# Mutating a nanobody against a Bacteroidota thioredoxin

The nanobody covered a surface of this Bacteroidota thioredoxin made of an exposed strand, a helix near the C-terminus and the loop between them, with a small helical patch to one side. All structures and effects described here were predicted by models, and none was tested experimentally.

Target sequence: MQNVFSYADFSQKMEGHDRVALLIHNPENEFSRCAFRSITEALHLSQTISVFIADVSQVRDIHSVYRIENEPSLLLFVKGELVNVVEGCHESDYFKAMMDHGLSGKN

Starting nanobody: QVQLQESGGGLVQAGGSLRLSCVASGRTDGLLPMVWFRQAPGKERKFVAAIFDTTAYNAESVKGRFTISRDNAKNTVHLQMNSLKPEDTAVYYCHSYSRLERRHYWGKGTQVTVSS

Here is the predicted structure of the unmutated complex.
Amino acid sequence: MQNVFSYADFSQKMEGHDRVALLIHNPENEFSRCAFRSITEALHLSQTISVFIADVSQVRDIHSVYRIENEPSLLLFVKGELVNVVEGCHESDYFKAMMDHGLSGKN
Amino acid sequence: QVQLQESGGGLVQAGGSLRLSCVASGRTDGLLPMVWFRQAPGKERKFVAAIFDTTAYNAESVKGRFTISRDNAKNTVHLQMNSLKPEDTAVYYCHSYSRLERRHYWGKGTQVTVSS
């Protein structure tokens, strides 16, 4: 996972990627650490998406853009458009399913 | 606003089958994906299956036994549950996220009880 340091930084890094995920991460939060581990495991199972991470101790300007109220939140983008938000910690098979979104085209 | 309504739950013997349905109504044009979760008594809500268009995903615990599908209208998803076990006893919830409203929607749930 690659760190971003502002909304502007994320917006620039997202360019050139069809599918992007952004984890809004609070390292002080147990649920956020749980989600970080589960997403890392899901990425070892699938390598079809670029995942970025925003540490809330360093980055706060993204929250208002996407109306993020909770950490952890995994934001999922297709061609620059936010299409899903996954809140909280889940097992890696759920995160993998959500991050694989859009591979097959229809529905 | 979106409403999700589950149906098809009930009591069934182990080894039996049930078919759950989730109907979405209201402003459904921004919903992605349609997901089934379940919650057993005293447990956290867990992922069961999800569908994006025609691509289905299953939790490992139900792989090979449960099949999620979507009808042609795209407003109804189904969960075909075969080879049911007592461990499948739970309230089953339908969930989706609206990208237009940036909101999560949950149904009220349907009880599935599998007796041995």

Numbering is sequential along each chain and follows no antibody scheme. At the start, the binder's CDR3 lay along target Leu82 to Val85 and reached Val65 and Tyr66. CDR2 covered the target helix around Ala97 and His101, while framework residues met target His90 to Tyr94. Each trial mutated the reference, meaning the best nanobody so far, and was compared with it.

## 1. Y97L

Binder Tyr97, in CDR3, lay against target Val83, Asn84 and Val85. Leucine was predicted to diminish binding sharply, and no reliable pose emerged. A shorter, branched side chain probably could not cover the strand as tyrosine did. The starting design remained the reference.

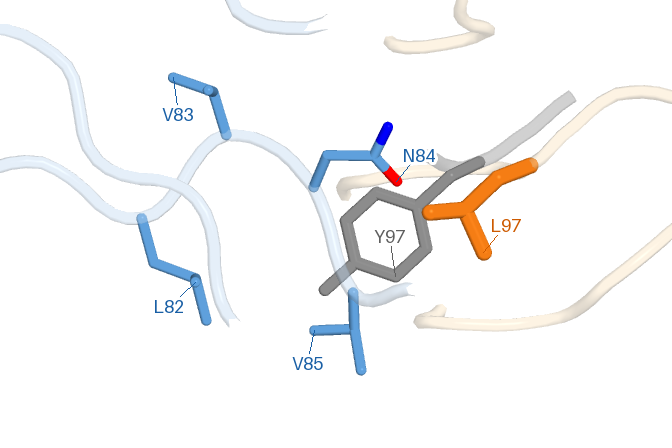
Y97L beside target Leu82 to Val85, with the old side chain in gray, the new one in orange and target residues in blue. Here and below, any dashes link polar atoms that lie close in one sampled model; the text follows the consensus of the predictions, so the two can differ.

## 2. Y97T

Threonine replaced the same tyrosine over target Val83 to Val85. This variant was expected to be a much weaker binder and was dropped. It could not be placed with confidence either, suggesting that a hydroxyl on a small side chain was no substitute for tyrosine.

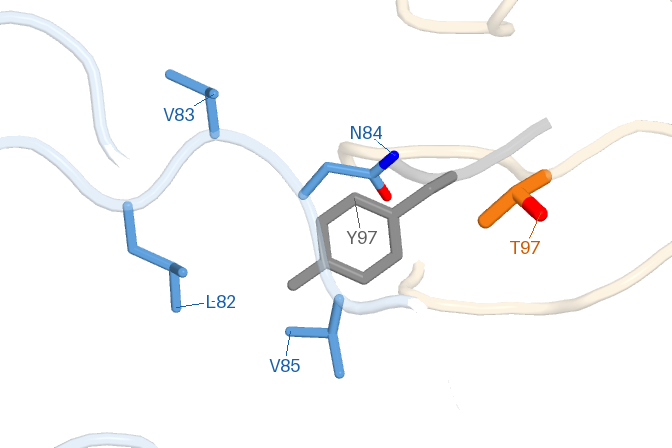
Y97T with target Leu82, Val83, Asn84 and Val85.

## 3. P33R+F52V+T54G

Pro33 in CDR1 grazed target Asn84 and Met98. In CDR2, Phe52 rested on target Ala97, Met98 and His101, and Thr54 had no consistent partner. The combination was predicted to be harmful and was not kept.

Arg33 hydrogen-bonded to the target's Val83 backbone and touched Asn84, Val52 retained only His101, and Gly54 remained unengaged. Reduced helix coverage may have outweighed the new bond, although no mutation was isolated.

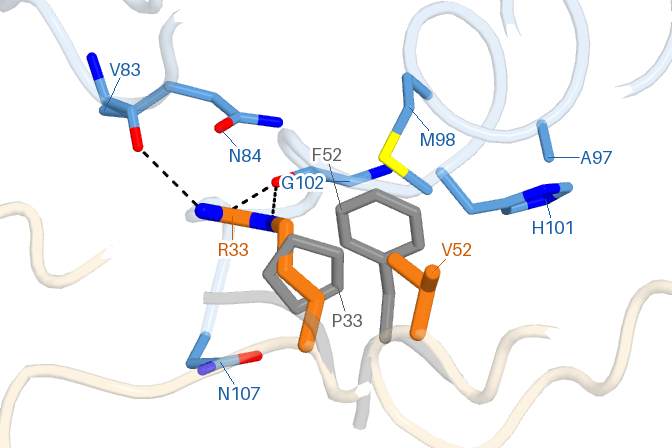
F52V and P33R with target residues including Val83, Asn84, Ala97, Met98 and His101.

## 4. H104Q

His104 in CDR3 touched target Val85 and hydrogen-bonded to its backbone. Glutamine was predicted to boost binding, and this variant became the reference. Gln104 kept the backbone bond and now leaned on target Glu87. Its flexible amide may have met the strand at a better angle than the rigid imidazole could.

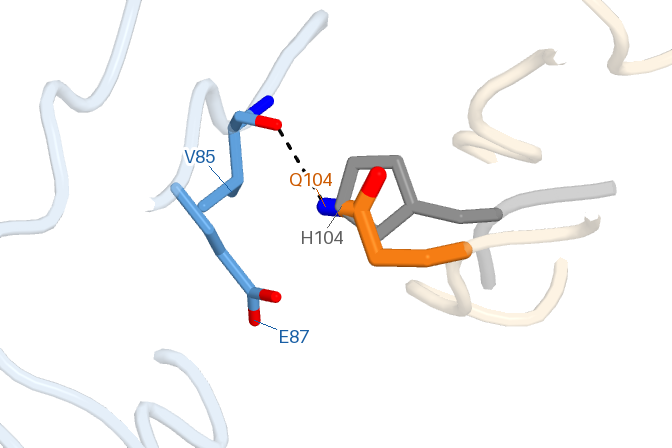
H104Q next to target Val85 and Glu87.

## 5. F52N+R102K+Q104I

Binder Phe52 contacted target Met98 and His101. In CDR3, Arg102 bonded to the target's Val65 backbone and touched Leu82, while Gln104 engaged target Val85 and Glu87. Replacing all three was predicted to be very harmful, so the reference stood.

No trustworthy pose remained to explain why. Isoleucine cannot form side-chain hydrogen bonds and asparagine offers little nonpolar surface, but any of the mutations could have contributed.

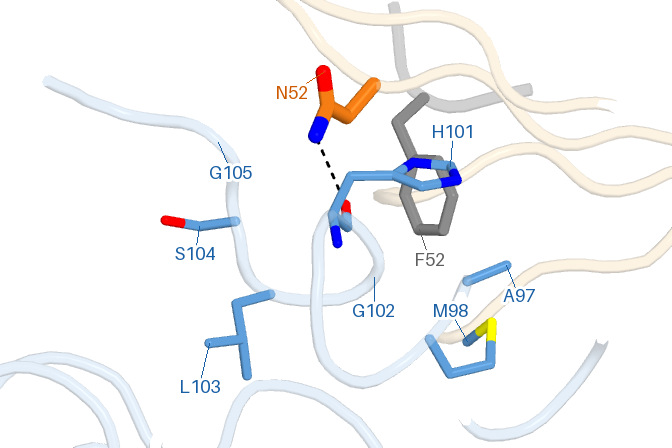
F52N near target Ala97, Met98 and His101 to Gly105.

## 6. Q104Y

Tyrosine replaced binder Gln104, which bonded to the target's Val85 backbone and touched Glu87. The result was expected to be a far weaker binder, and glutamine stayed. The pose was uncertain, but the bulky ring was plausibly too large for a site that had accepted glutamine and histidine.

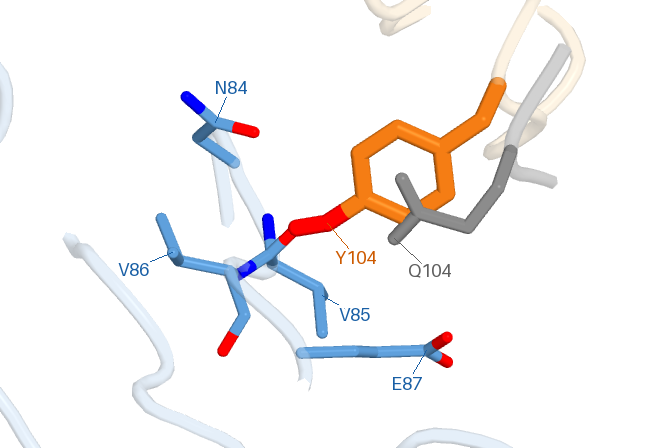
Q104Y alongside target Asn84 to Glu87.

## 7. T55H

Thr55 in CDR2 sat against target His101. Histidine was predicted to be harmless but brought no gain, so it was not adopted. It touched the same target residue, suggesting that this contact could accommodate either polar side chain.

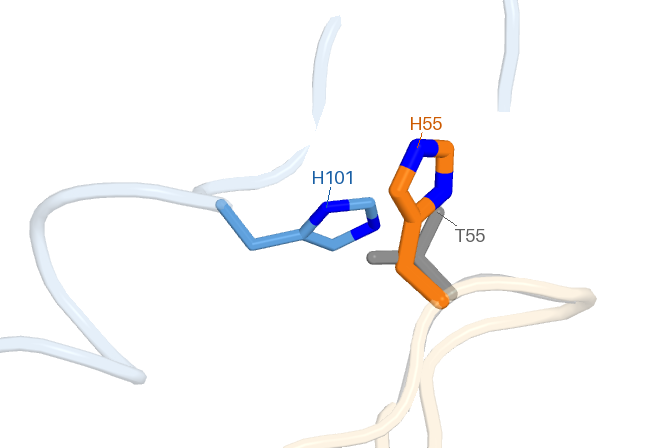
T55H beside target His101.

## 8. L32T

Leu32 in CDR1 made only glancing contact with target Asn84. Threonine was predicted to be helpful and was carried forward. A backbone hydrogen bond now linked Thr32 to target Asn84, and binder Phe52 regained contact with target Ala97. Because the bond involved the main chain, the smaller residue may have worked by letting the loop settle closer to the strand.

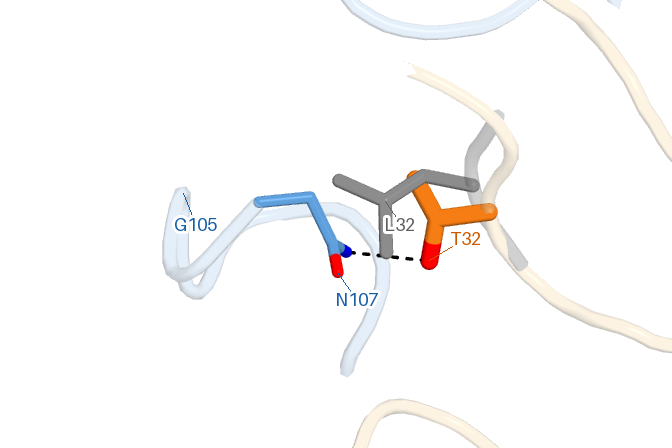
L32T shown with target Gly105 and Asn107.

## 9. F52G

Glycine removed the ring of binder Phe52, which now covered target Ala97, Met98, His101 and Gly102. Binding was predicted to stay about the same, and the reference kept phenylalanine.

Gly52 only brushed target Gly102 and Leu103. Binder Tyr57 gained target Leu103, binder Arg102 gained target Tyr66, and binder Thr32 exchanged its bond to Asn84 for simple packing. Binder Pro33 and Val35 lost target Met98 and Tyr94, respectively. The interface appeared to shift, perhaps compensating for the missing ring.

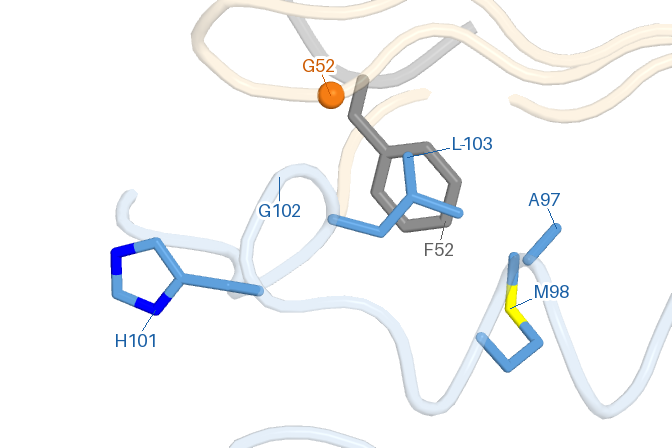
F52G with target Ala97, Met98 and His101 to Leu103.

## 10. P33M+Y57I+R102M

Binder Pro33 touched target Met98, Tyr57 in CDR2 lay on target Ala97 and His101, and binder Arg102 bonded to the target's Val65 backbone while touching Leu82. Together the mutations were predicted to boost binding, and all three entered the reference.

Met33 only skimmed target Asn84, Tyr94 and Met98. Ile57 kept both helix contacts, and Met102 settled against target Tyr66 and Arg67. Binder Thr32 now bonded to target Asn84 through its side chain, while binder Phe52 lost target Ala97. Nonpolar packing may have made up for arginine's bond, but the credit could not be assigned to one mutation.

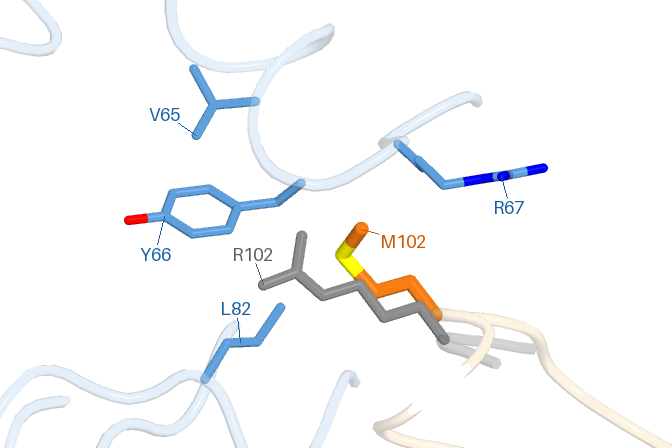
R102M among target Val65, Tyr66, Arg67 and Leu82.

## 11. D53M

Asp53 in CDR2 only just reached target Lys106. Methionine was predicted to diminish binding greatly and was rejected. Met53 found no stable partner. Binder Met33 gained target Met98, but binder Thr32, Phe47 and Phe52 lost their respective links to target Asn84, Asp93 and Met98. The faint original contact did not explain so large an effect; aspartate may have supported the loop's shape or attracted the lysine from a distance.

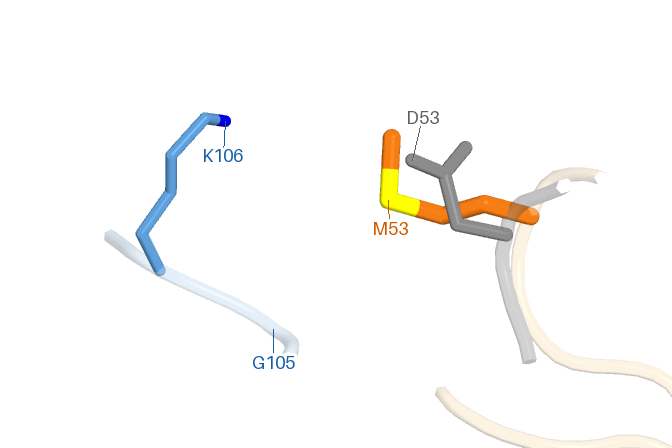
D53M near target Gly105 and Lys106.

## 12. F52M+Y97F+R99Q

Binder Phe52 covered target Met98, His101 and Gly102, and binder Tyr97 spanned target Val83 to Val85. Arg99 in CDR3 formed a salt bridge with target Glu81 and touched Val83. The triple mutant was expected to be a much weaker binder and was discarded.

Met52 kept only Gly102, Phe97 kept all its strand contacts, and Gln99 lost the salt bridge, merely grazing target Leu82 and Val83. Binder Thr32 also lost its hydrogen bond. Poorer helix packing, the missing hydroxyl or the lost charge could each have mattered.

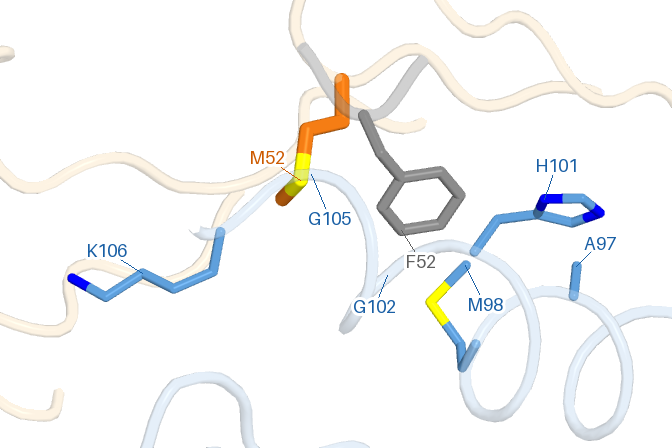
F52M with target residues including Ala97, Met98, His101 and Gly102.

## 13. Y97H

Histidine took the place of binder Tyr97 over target Val83 to Val85. It was predicted to be strongly harmful, so tyrosine remained. His97 reached only Asn84 and Val85, and binder Met102 lost target Tyr66 and Arg67. As with leucine and threonine, the smaller side chain probably covered too little of the strand, here also unsettling another part of CDR3.

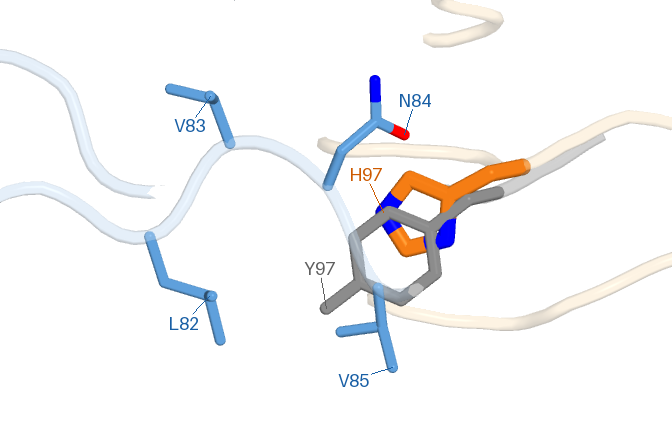
Y97H against target Leu82 to Val85.

## 14. I57L

Binder Ile57, resting on target Ala97 and His101, was exchanged for its isomer. Leucine was predicted to diminish binding and was not retained. Its own partners were unchanged, but binder Thr32 lost its bond to target Asn84 and binder Phe47 lost target Asp93. The different branching may have nudged the whole nanobody.

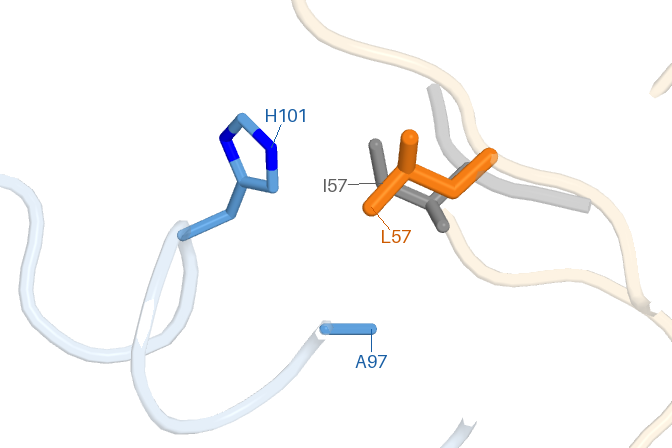
I57L beside target Ala97 and His101.

## 15. T32L+I57N+M102H

Binder Thr32 touched target Val83 and bonded to Asn84, binder Ile57 met target Ala97 and His101, and binder Met102 lay on target Tyr66 and Arg67. The set was predicted to diminish binding severely, leaving the reference unchanged.

Leu32 kept Val83 without the bond, Asn57 kept only Ala97, and His102 kept both partners. Binder Met33 gained target Met98 and His101, while binder Phe52 lost Met98 and binder Arg99 lost Val83. Reversing the helpful L32T plausibly contributed, though its share was unknown.

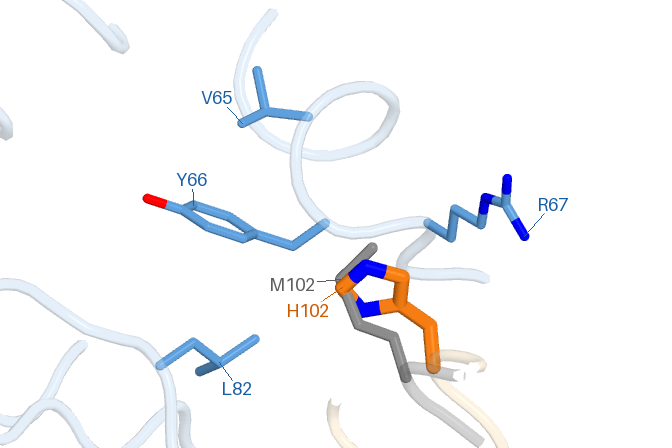
M102H with target Val65, Tyr66, Arg67 and Leu82.

## 16. R99I

Binder Arg99 paired with target Glu81 and leaned on Val83. Isoleucine was predicted to be harmless, with no advantage to displace the reference. Ile99 nestled against target Leu82 and Val83, while binder Tyr97 lost Val83. The salt bridge thus seemed replaceable by hydrophobic contact, as exposed ion pairs often are.

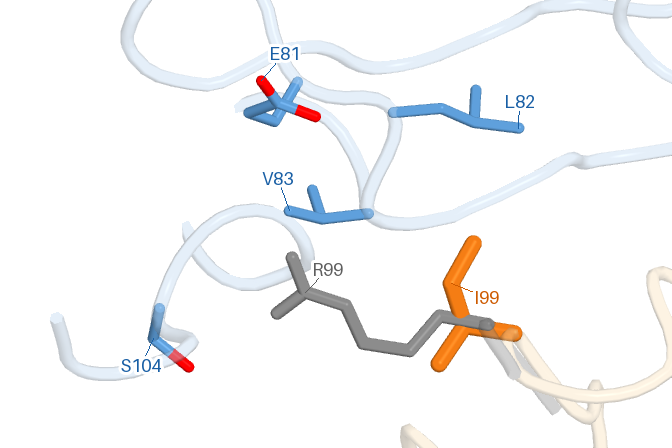
R99I near target Glu81, Leu82, Val83 and Ser104.

## 17. V35I

Val35 in CDR1 abutted target Tyr94. Adding one carbon was expected to give a weaker binder, and valine stayed. Ile35 still met Tyr94 and binder Met33 gained target Asn84, but binder Phe47 lost target Asp93. The extra bulk may have wedged the neighboring framework away from the helix.

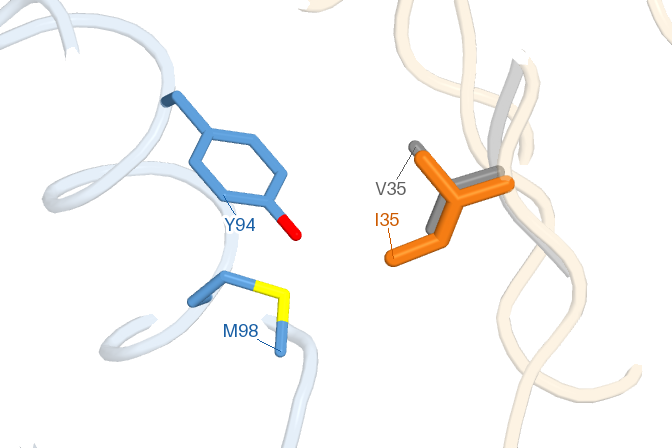
V35I beside target Tyr94 and Met98.

## 18. F52L

Leucine replaced binder Phe52, which contacted target Met98, His101 and Gly102. This was predicted to be very harmful and was not kept. Leu52 reached only Gly102. Although binder Met33 gained target Met98, binder Thr32 lost its bond and binder Phe47 lost target Asp93.

Size alone could not explain this, since glycine had been tolerated in an earlier reference. A medium side chain may have neither filled the ring's place nor allowed the interface to shift, or the intervening mutations may have made the ring more important.

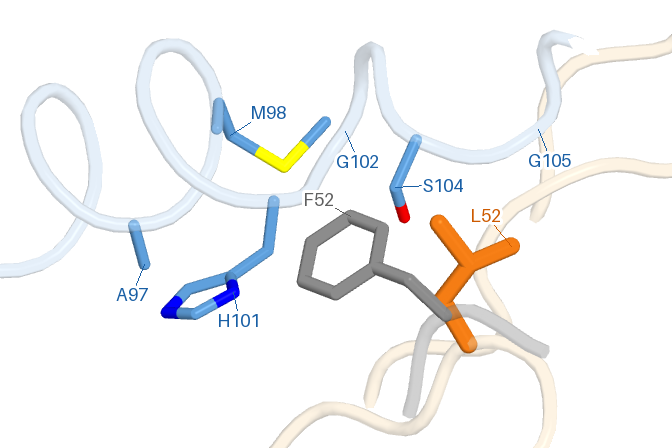
F52L with target residues including Ala97, Met98, His101 and Gly102.

## The resulting design and what the target favored

The best design came from trial 10 and carried L32T+P33M+Y57I+R102M+H104Q. It was expected to be a much stronger binder than the start, and its interface was modelled with confidence.

Final nanobody: QVQLQESGGGLVQAGGSLRLSCVASGRTDGLTMMVWFRQAPGKERKFVAAIFDTTAINAESVKGRFTISRDNAKNTVHLQMNSLKPEDTAVYYCHSYSRLEMRQYWGKGTQVTVSS

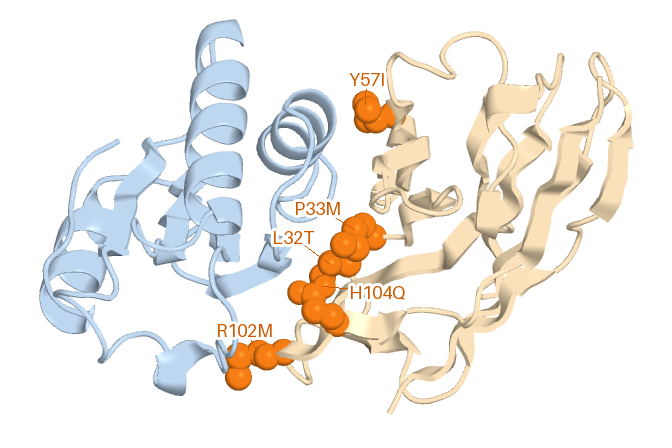
The final complex, with the target in pale blue, the binder in pale orange and side chains that differ from the start as orange spheres.

Along the target strand, the predictions favored tyrosine at binder position 97, covering Val83 to Val85, flanked by modest polar residues: Thr32 bonding to target Asn84 and Gln104 to the target's Val85 backbone. Binder position 99 accepted arginine or isoleucine. Met102 served against target Tyr66 and Arg67, though it was never assessed alone.

On the helix, they favored closely fitted nonpolar side chains: binder Val35 on target Tyr94, binder Ile57 on Ala97 and His101, and binder Phe52 on Met98 and His101. Framework Phe37, Lys46 and Phe47 were never varied, but they supplied packing around target Tyr94 and a salt bridge to Glu91.

The predictions argued against smaller residues at binder position 97, tyrosine at 104, leucine at 52 and methionine in place of Asp53. Even V35I and I57L were predicted to be harmful, suggesting that this surface needed the matching shape as well as hydrophobicity.